# Nanobody mutations against an HTH arsR-type domain-containing protein

Target, the HTH arsR-type domain-containing protein from Filimonas: MAKKAVTPKSSNNSADSLAFNKSALKQNVLILRAIDHPLRQKLLKLIDKKKNITVKEIKAKNVIDGVIVSQHLAILRKAGLVTSEKFGRIVSYTINYATFDKAMAKFNEVSK

Starting nanobody (both chains numbered sequentially): EVQLVESGGGLVQAGGSLRLSCVASGILIDERVLAWYRQPPGNERDWVATIAREETDSADSVKGRFTVSRDNAKNTLYLQMNSLEPEDTATYYCWDRLTKIWGQGTLVTVSS

Predicted structure:
Amino acid sequence: MAKKAVTPKSSNNSADSLAFNKSALKQNVLILRAIDHPLRQKLLKLIDKKKNITVKEIKAKNVIDGVIVSQHLAILRKAGLVTSEKFGRIVSYTINYATFDKAMAKFNEVSK
Amino acid sequence: EVQLVESGGGLVQAGGSLRLSCVASGILIDERVLAWYRQPPGNERDWVATIAREETDSADSVKGRFTVSRDNAKNTLYLQMNSLEPEDTATYYCWDRLTKIWGQGTLVTVSS
Repeated sequence: MAKKAVTPKSSNNSADSLAFNKSALKQNVLILRAIDHPLRQKLLKLIDKKKNITVKEIKAKNVIDGVIVSQHLAILRKAGLVTSEKFGRIVSYTINYATFDKAMAKFNEVSK
Repeated sequence: EVQLVESGGGLVQAGGSLRLSCVASGILIDERVLAWYRQPPGNERDWVATIAREETDSADSVKGRFTVSRDNAKNTLYLQMNSLEPEDTATYYCWDRLTKIWGQGTLVTVSS
């Protein structure tokens, strides 16, 4: 009954079992791939700086073709790193900090 | 601590005008994406109009009749409603995109 002497503290977490959540694993891969691009990093920093910014404003602040900007925003959105909201012809973006913090917390644990 | 408080609703005859106000506290509205929504009796909440820093847009059903604006000095969002129709009868809410906070609403009743 009382054989929990090896029950670890929170620093070791409960990941000592190999039961993976397949959906969470796939999402984490998508997050990392979405972050690993110079233009997408610049877009993330711009959206974070402005807190909420429209697509019109994002395209105005970039010298790159608006089609290319839209393609990269879609990659960020599909990875859950940004959230879009549409108001007629206005499309607004914000950072999804929960998704970003989760990915960076795991990165900080393995990268010293 | 973010609060949005709507006012200016009331009873008006068809063809009339009203100006709704939404006073914000806990945020500065000058660089926000802010929206008006309305909920007709017994129906879902519908988007009416949105203001962003450099652009506005409105639903087709109110375009040309309703104008969204803001006064940054008073930290107040406005909805000017002209040529009101009985179909405009609803509770009107303002909404902040970034915090996703709703106001309590103000009732507009348009009589025929």

All structures and outcomes here were predicted computationally, and none was tested in the lab.

## The edge of CDR1 and the CDR2 loop

Trial 1 made the CDR1 mutation E31W, and predicted binding was about unchanged. The glutamate had only grazed target N52, whereas the tryptophan lay against target K51 and N52. Covering more surface at this edge apparently added little, and the starting nanobody remained the template, the best design so far on which each trial was built.

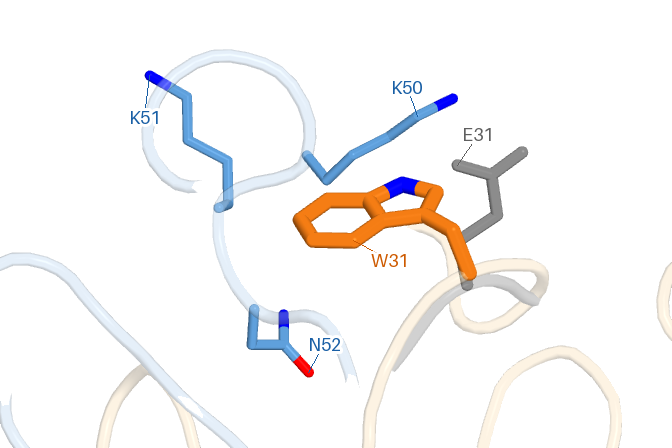
E31W beside target K50, K51 and N52, with the old side chain in gray, the new one in orange and target residues in blue. Only one of the repeated predictions is pictured each time, with dashes for its possible hydrogen bonds; the text goes by what most predictions agree on, which may be fewer bonds.

Trial 2 combined R32K in CDR1 with A52L, E55D and D57N in CDR2, giving a far poorer predicted binder. In the template, binder E55 hydrogen-bonded to target T54 and rested against K56 and I90, while binder D57 bonded to the backbone of target R89. Binder R32 and A52 made only marginal contact. The variant could not be placed reliably on the target. A shorter aspartate may have failed to reach T54, but any of the four mutations could have contributed.

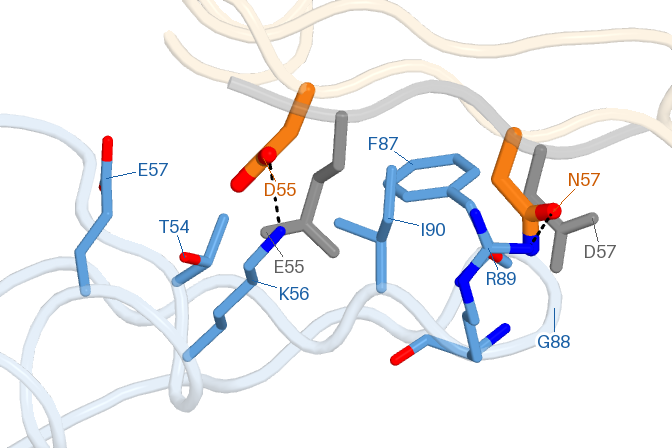
D57N and E55D near target T54, K56, R89 and I90.

Trial 3 introduced V33L, R53P, D57P and L98M, and came out far behind in the prediction. Binder V33 had sat against target N52, F87 and S92, binder R53 had formed a salt bridge with target E57, and binder L98 had touched target K51. No dependable complex emerged. The prolines removed charged side chains and may have distorted CDR2, though their effect was not isolated.

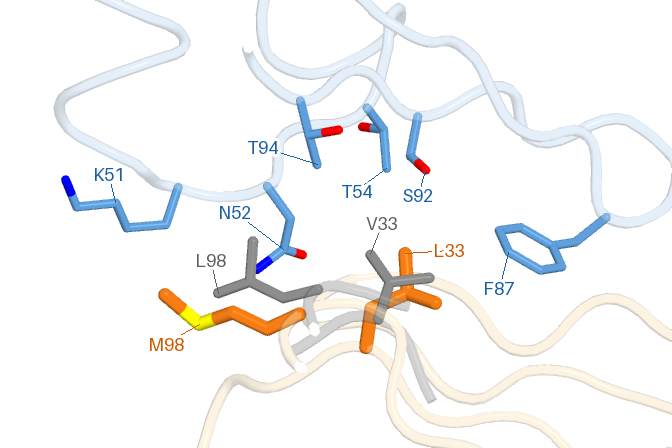
V33L and L98M with target K51, N52, F87 and S92.

Trial 4 tested E55W alone, and it was a much poorer predicted binder. The glutamate had paired a hydrogen bond to target T54 with contacts to K56 and I90, while the tryptophan variant had no well-defined binding mode. A bulky ring probably fitted this spot badly, and it also removed a negative charge beside the target lysine.

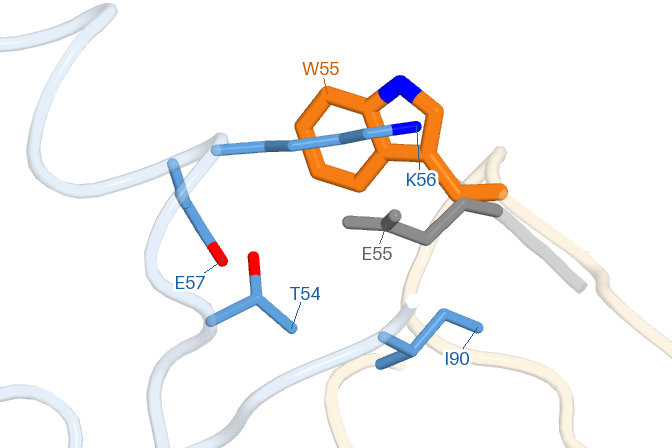
E55W among target T54, K56, E57 and I90.

With E31Y, R32K, R53E and R97K, trial 5 fell far behind in the prediction. Binder R53 had paired with target E57, so reversing its charge plausibly turned attraction into repulsion. In CDR3, R97 had bonded to the backbone of target T83 and lain along E85 and F87. The new contacts were too uncertain to read, and the loss could not be assigned to one mutation.

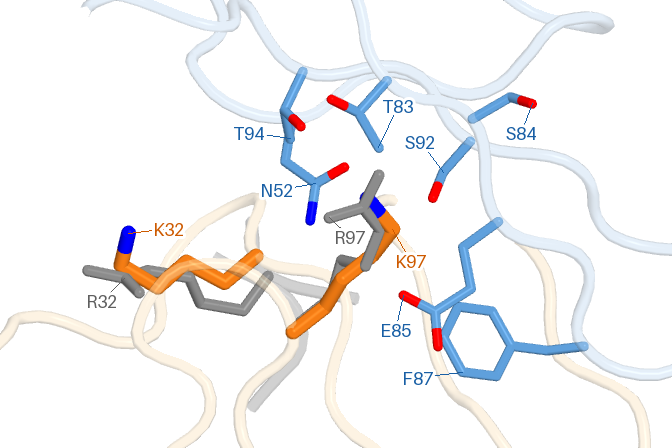
R97K and R32K with target N52, T83, E85 and F87.

Trial 6 carried A35V, R53Y, E55H and T56I, and was also a far poorer predicted binder. Binder A35 had no stable contact and T56 only brushed target I90, whereas binder R53 and E55 had engaged target E57 and T54. Replacing those two charged residues with rings was the likelier cause, although there was no trustworthy complex to confirm it.

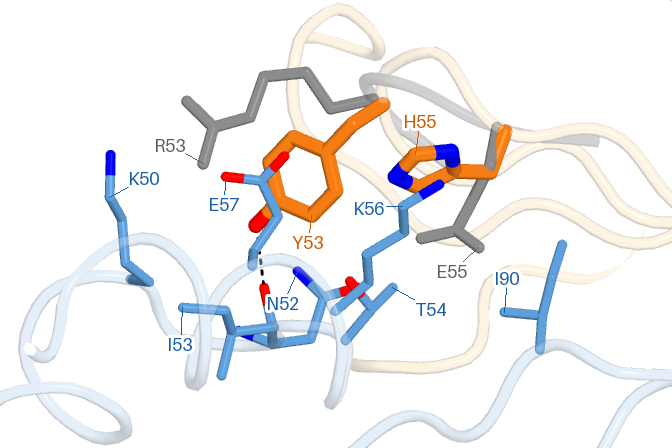
R53Y and E55H near target K50, T54, K56 and E57.

## CDR1 positions 33 and 35

Trial 7, V33T, came out behind in the prediction. The valine had made a backbone hydrogen bond to target N52 and nestled against N52, F87 and S92. Threonine, similar in size but polar, hydrogen-bonded to N52 and S92 and still touched F87. Elsewhere, binder R97 gained a salt bridge to target E85, and binder L98 lost target K51. The added hydrogen bonding may not have repaid the cost of taking a hydroxyl out of water.

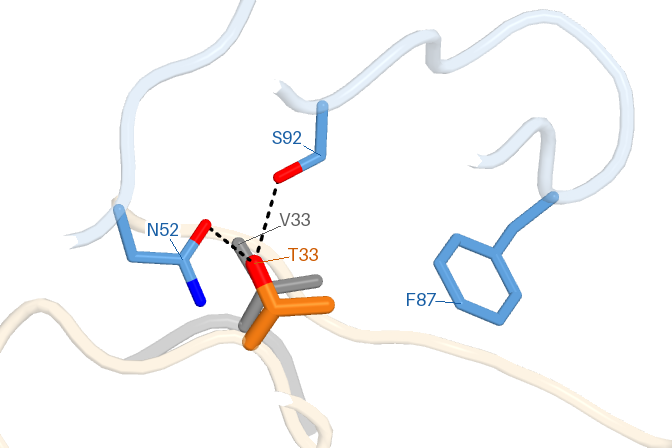
V33T beside target N52, F87 and S92.

A35F, in trial 8, produced a much poorer predicted binder. The alanine had made no steady contact with the target, yet with phenylalanine the nanobody could not be docked with confidence. There was probably too little room for a large ring so near target F87.

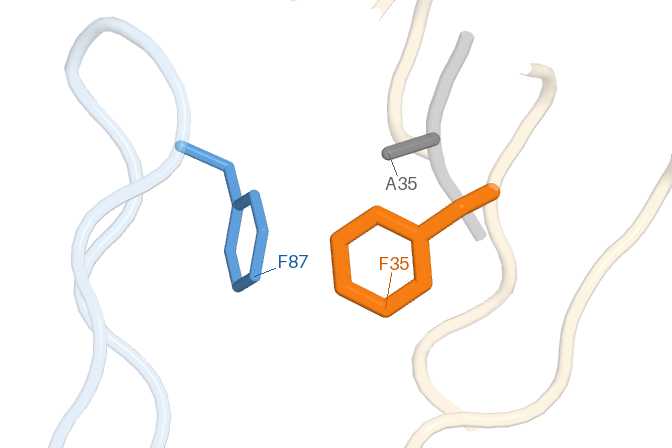
A35F and target F87.

Trial 9 tried V33Y, which landed far behind in the prediction. Valine's contacts with target N52, F87 and S92 gave way to an unreliable arrangement, suggesting that tyrosine was too large for the space between them. The template was still the starting nanobody.

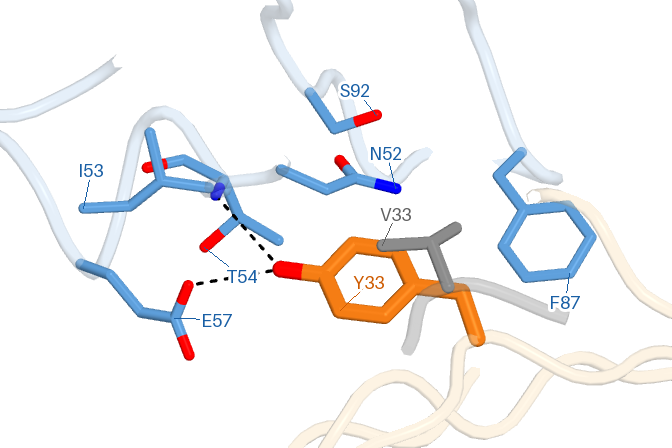
V33Y with target N52, T54, F87 and S92.

## Position 57 and the CDR3 loop

In trial 10, D57E left the prediction roughly level and was not kept. The longer side chain lost the hydrogen bond to the backbone of target R89 and instead lay against G88 as well as I90. Binder E31 gained a backbone hydrogen bond to target N52, and binder L98 reached target T94. Either the R89 bond mattered little or these gains offset it.

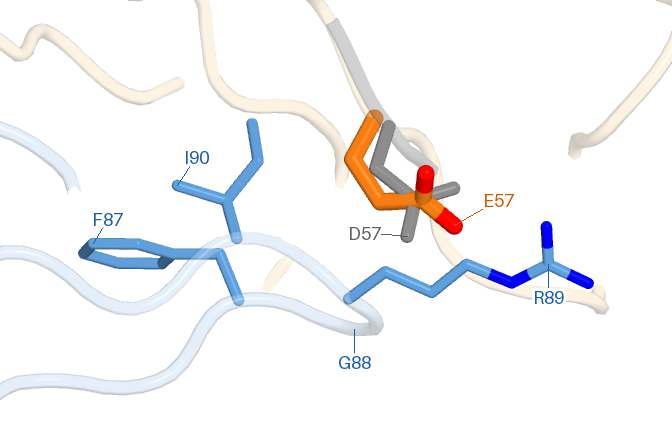
Binder D57E beside target F87, G88, R89 and I90.

Trial 11 made R97V, a better predicted binder that became the new template. Valine gave up the arginine's hydrogen bond to the backbone of target T83 but kept contact with E85 and F87. Around it, binder K100 formed a salt bridge with target E85, binder L98 met target T94, and framework Y37 gained contact with target F87 as binder V33 lost it. A compact hydrophobic side chain may have suited the phenylalanine while letting its neighbors approach the target strand.

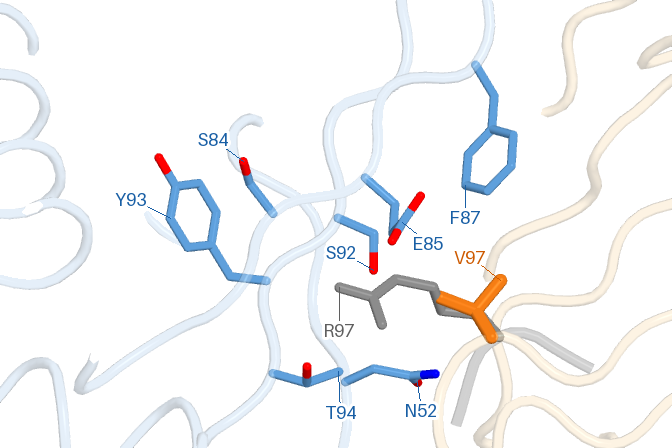
R97V facing target E85, F87, S92 and T94.

Trial 12 added I29V, D30S, D57G and W95R, and came out ahead in the prediction, so all four joined R97V in the template. Binder W95 had rested on target F87, whereas the arginine formed a salt bridge with target E85. Binder Y37 likewise traded F87 for a hydrogen bond to E85, and binder L98 gained target N52. Binder V97 lost contact with target E85, as did binder V33 with target S92.

Binder positions 29 and 30 had no steady contact before or after, and G57 dropped the bond to target R89 and only skimmed I90. Better pairing of target E85 was therefore a plausible explanation, but W95R was never tested alone.

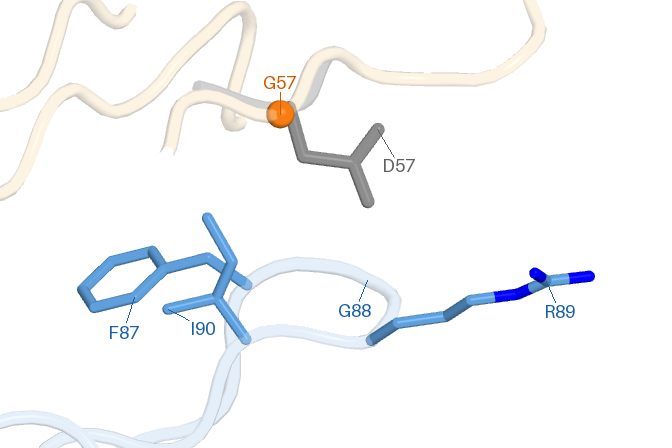
D57G beside target F87, G88, R89 and I90.

Trial 13 applied R53V, E55Y, R95L and V97T, yielding a far poorer predicted binder. Binder V53 kept only a backbone hydrogen bond to target E57, and binder L95 lay on target F87, so both arginine salt bridges were gone. The bond from binder Y37 to target E85 went too. Binder Y55 still hydrogen-bonded to target T54, and binder T97 gained a bond to target N52. These and other new contacts apparently could not replace the charge pairs, though no mutation was isolated.

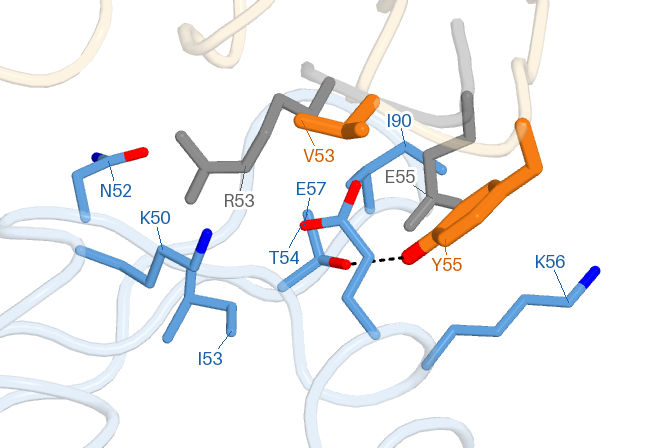
E55Y and R53V near target T54, K56, E57 and I90.

L98E put trial 14 behind the template in the prediction. Glutamate touched the same target residues as leucine, K51, N52 and T94, so the contacts alone did not explain the drop. The site may favor a nonpolar surface over a partly buried charge, even with a lysine nearby.

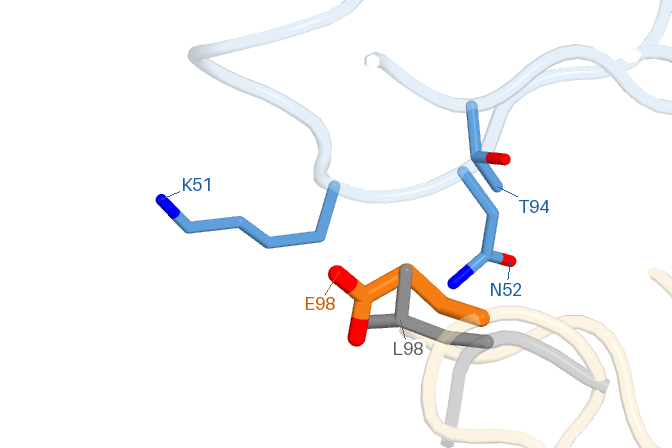
L98E against target K51, N52 and T94.

## Around target F87 and N52

Trial 15 took A35V on its own and finished about even in the prediction, leaving the template unchanged. Valine made fuller contact with target F87, which alanine had only grazed, and binder V33 regained target S92. A little extra bulk was thus tolerated, hinting that this mutation was not the main problem in trial 6, albeit on a different template.

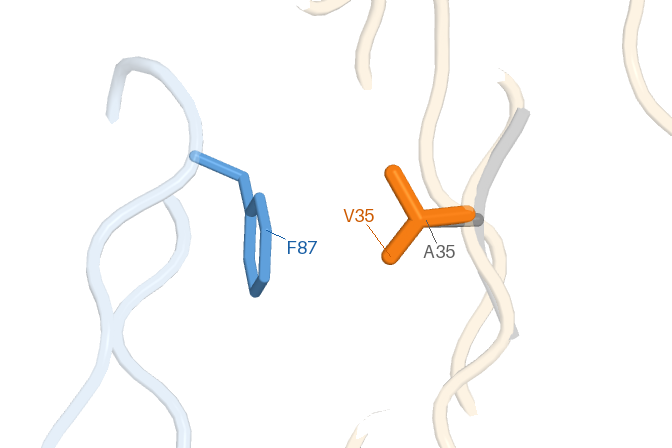
A35V and target F87.

In trial 16, V97W gave a much poorer predicted binder. Tryptophan kept valine's contact with target F87 and added E85, but that glutamate lost both its salt bridge to binder R95 and its hydrogen bond to binder Y37. The large ring seemed to crowd out these polar partners.

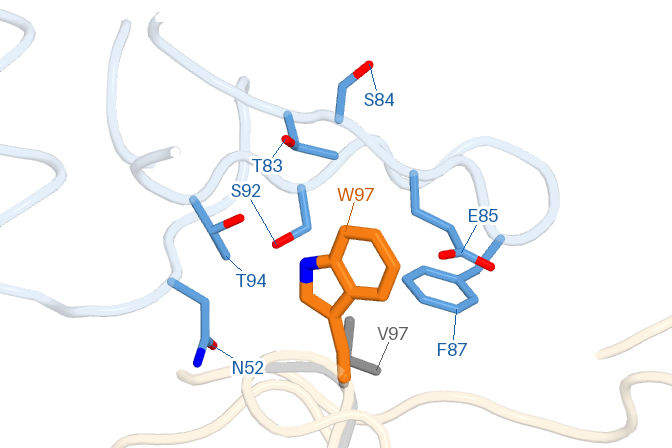
V97W facing target T83, E85, F87 and T94.

Trial 17 made V33D and came out behind in the prediction. Aspartate kept valine's contact with target N52, adding a backbone hydrogen bond to it and a hydrogen bond to target S92. Binder E31 also gained a backbone bond to target N52, while binder R53 lost its close packing with target E57. As with threonine, extra hydrogen bonds came with a loss, possibly because a polar group was costly to bury here.

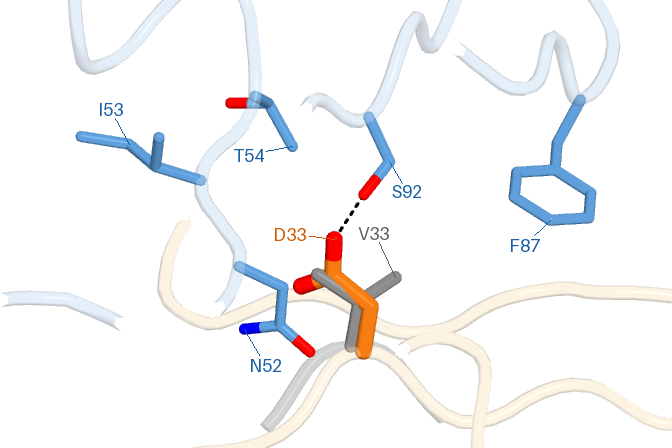
V33D with target N52, T54, F87 and S92.

## The interface as a whole

The best design was the template from trial 12, carrying I29V, D30S, D57G, W95R and R97V. It was a far better predicted binder than the starting nanobody, and its interface was modelled with confidence.

Final sequence: EVQLVESGGGLVQAGGSLRLSCVASGILVSERVLAWYRQPPGNERDWVATIAREETGSADSVKGRFTVSRDNAKNTLYLQMNSLEPEDTATYYCRDVLTKIWGQGTLVTVSS

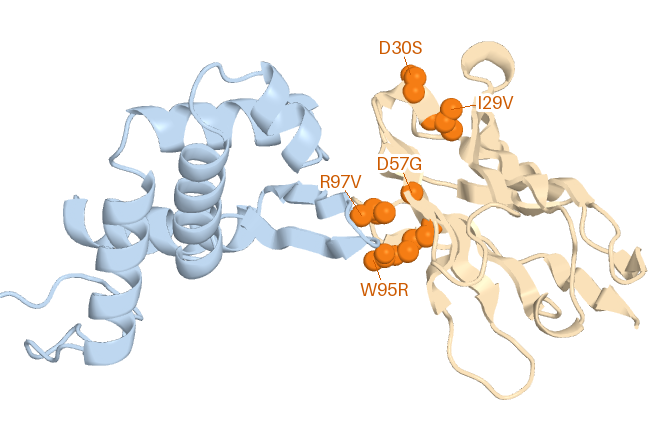
The final complex, with the target in pale blue, the binder in pale orange and side chains that differ from the start as orange spheres.

The predictions favored a binder that paired two target glutamates with arginines: binder R53 with target E57, and binder R95, supported by Y37, with target E85. That evidence came mostly from combined mutations. They also favored keeping binder E55, which hydrogen-bonded to target T54 beside K56 and I90.

Target F87 was best served by binder W47, T50 and a compact V97. Modest nonpolar side chains were preferred at binder position 33, against target N52, and position 98, against target K51, N52 and T94. Binder position 35 accepted alanine or valine, and positions 31 and 57 showed some latitude.

The predictions argued against large aromatic rings at binder positions 33, 35, 55 and 97, polar replacements at 33, an acid at 98, and changes that stripped target E85 or E57 of their partners. Side chains that matched the size and polarity of their site generally fared better than those that merely added contacts.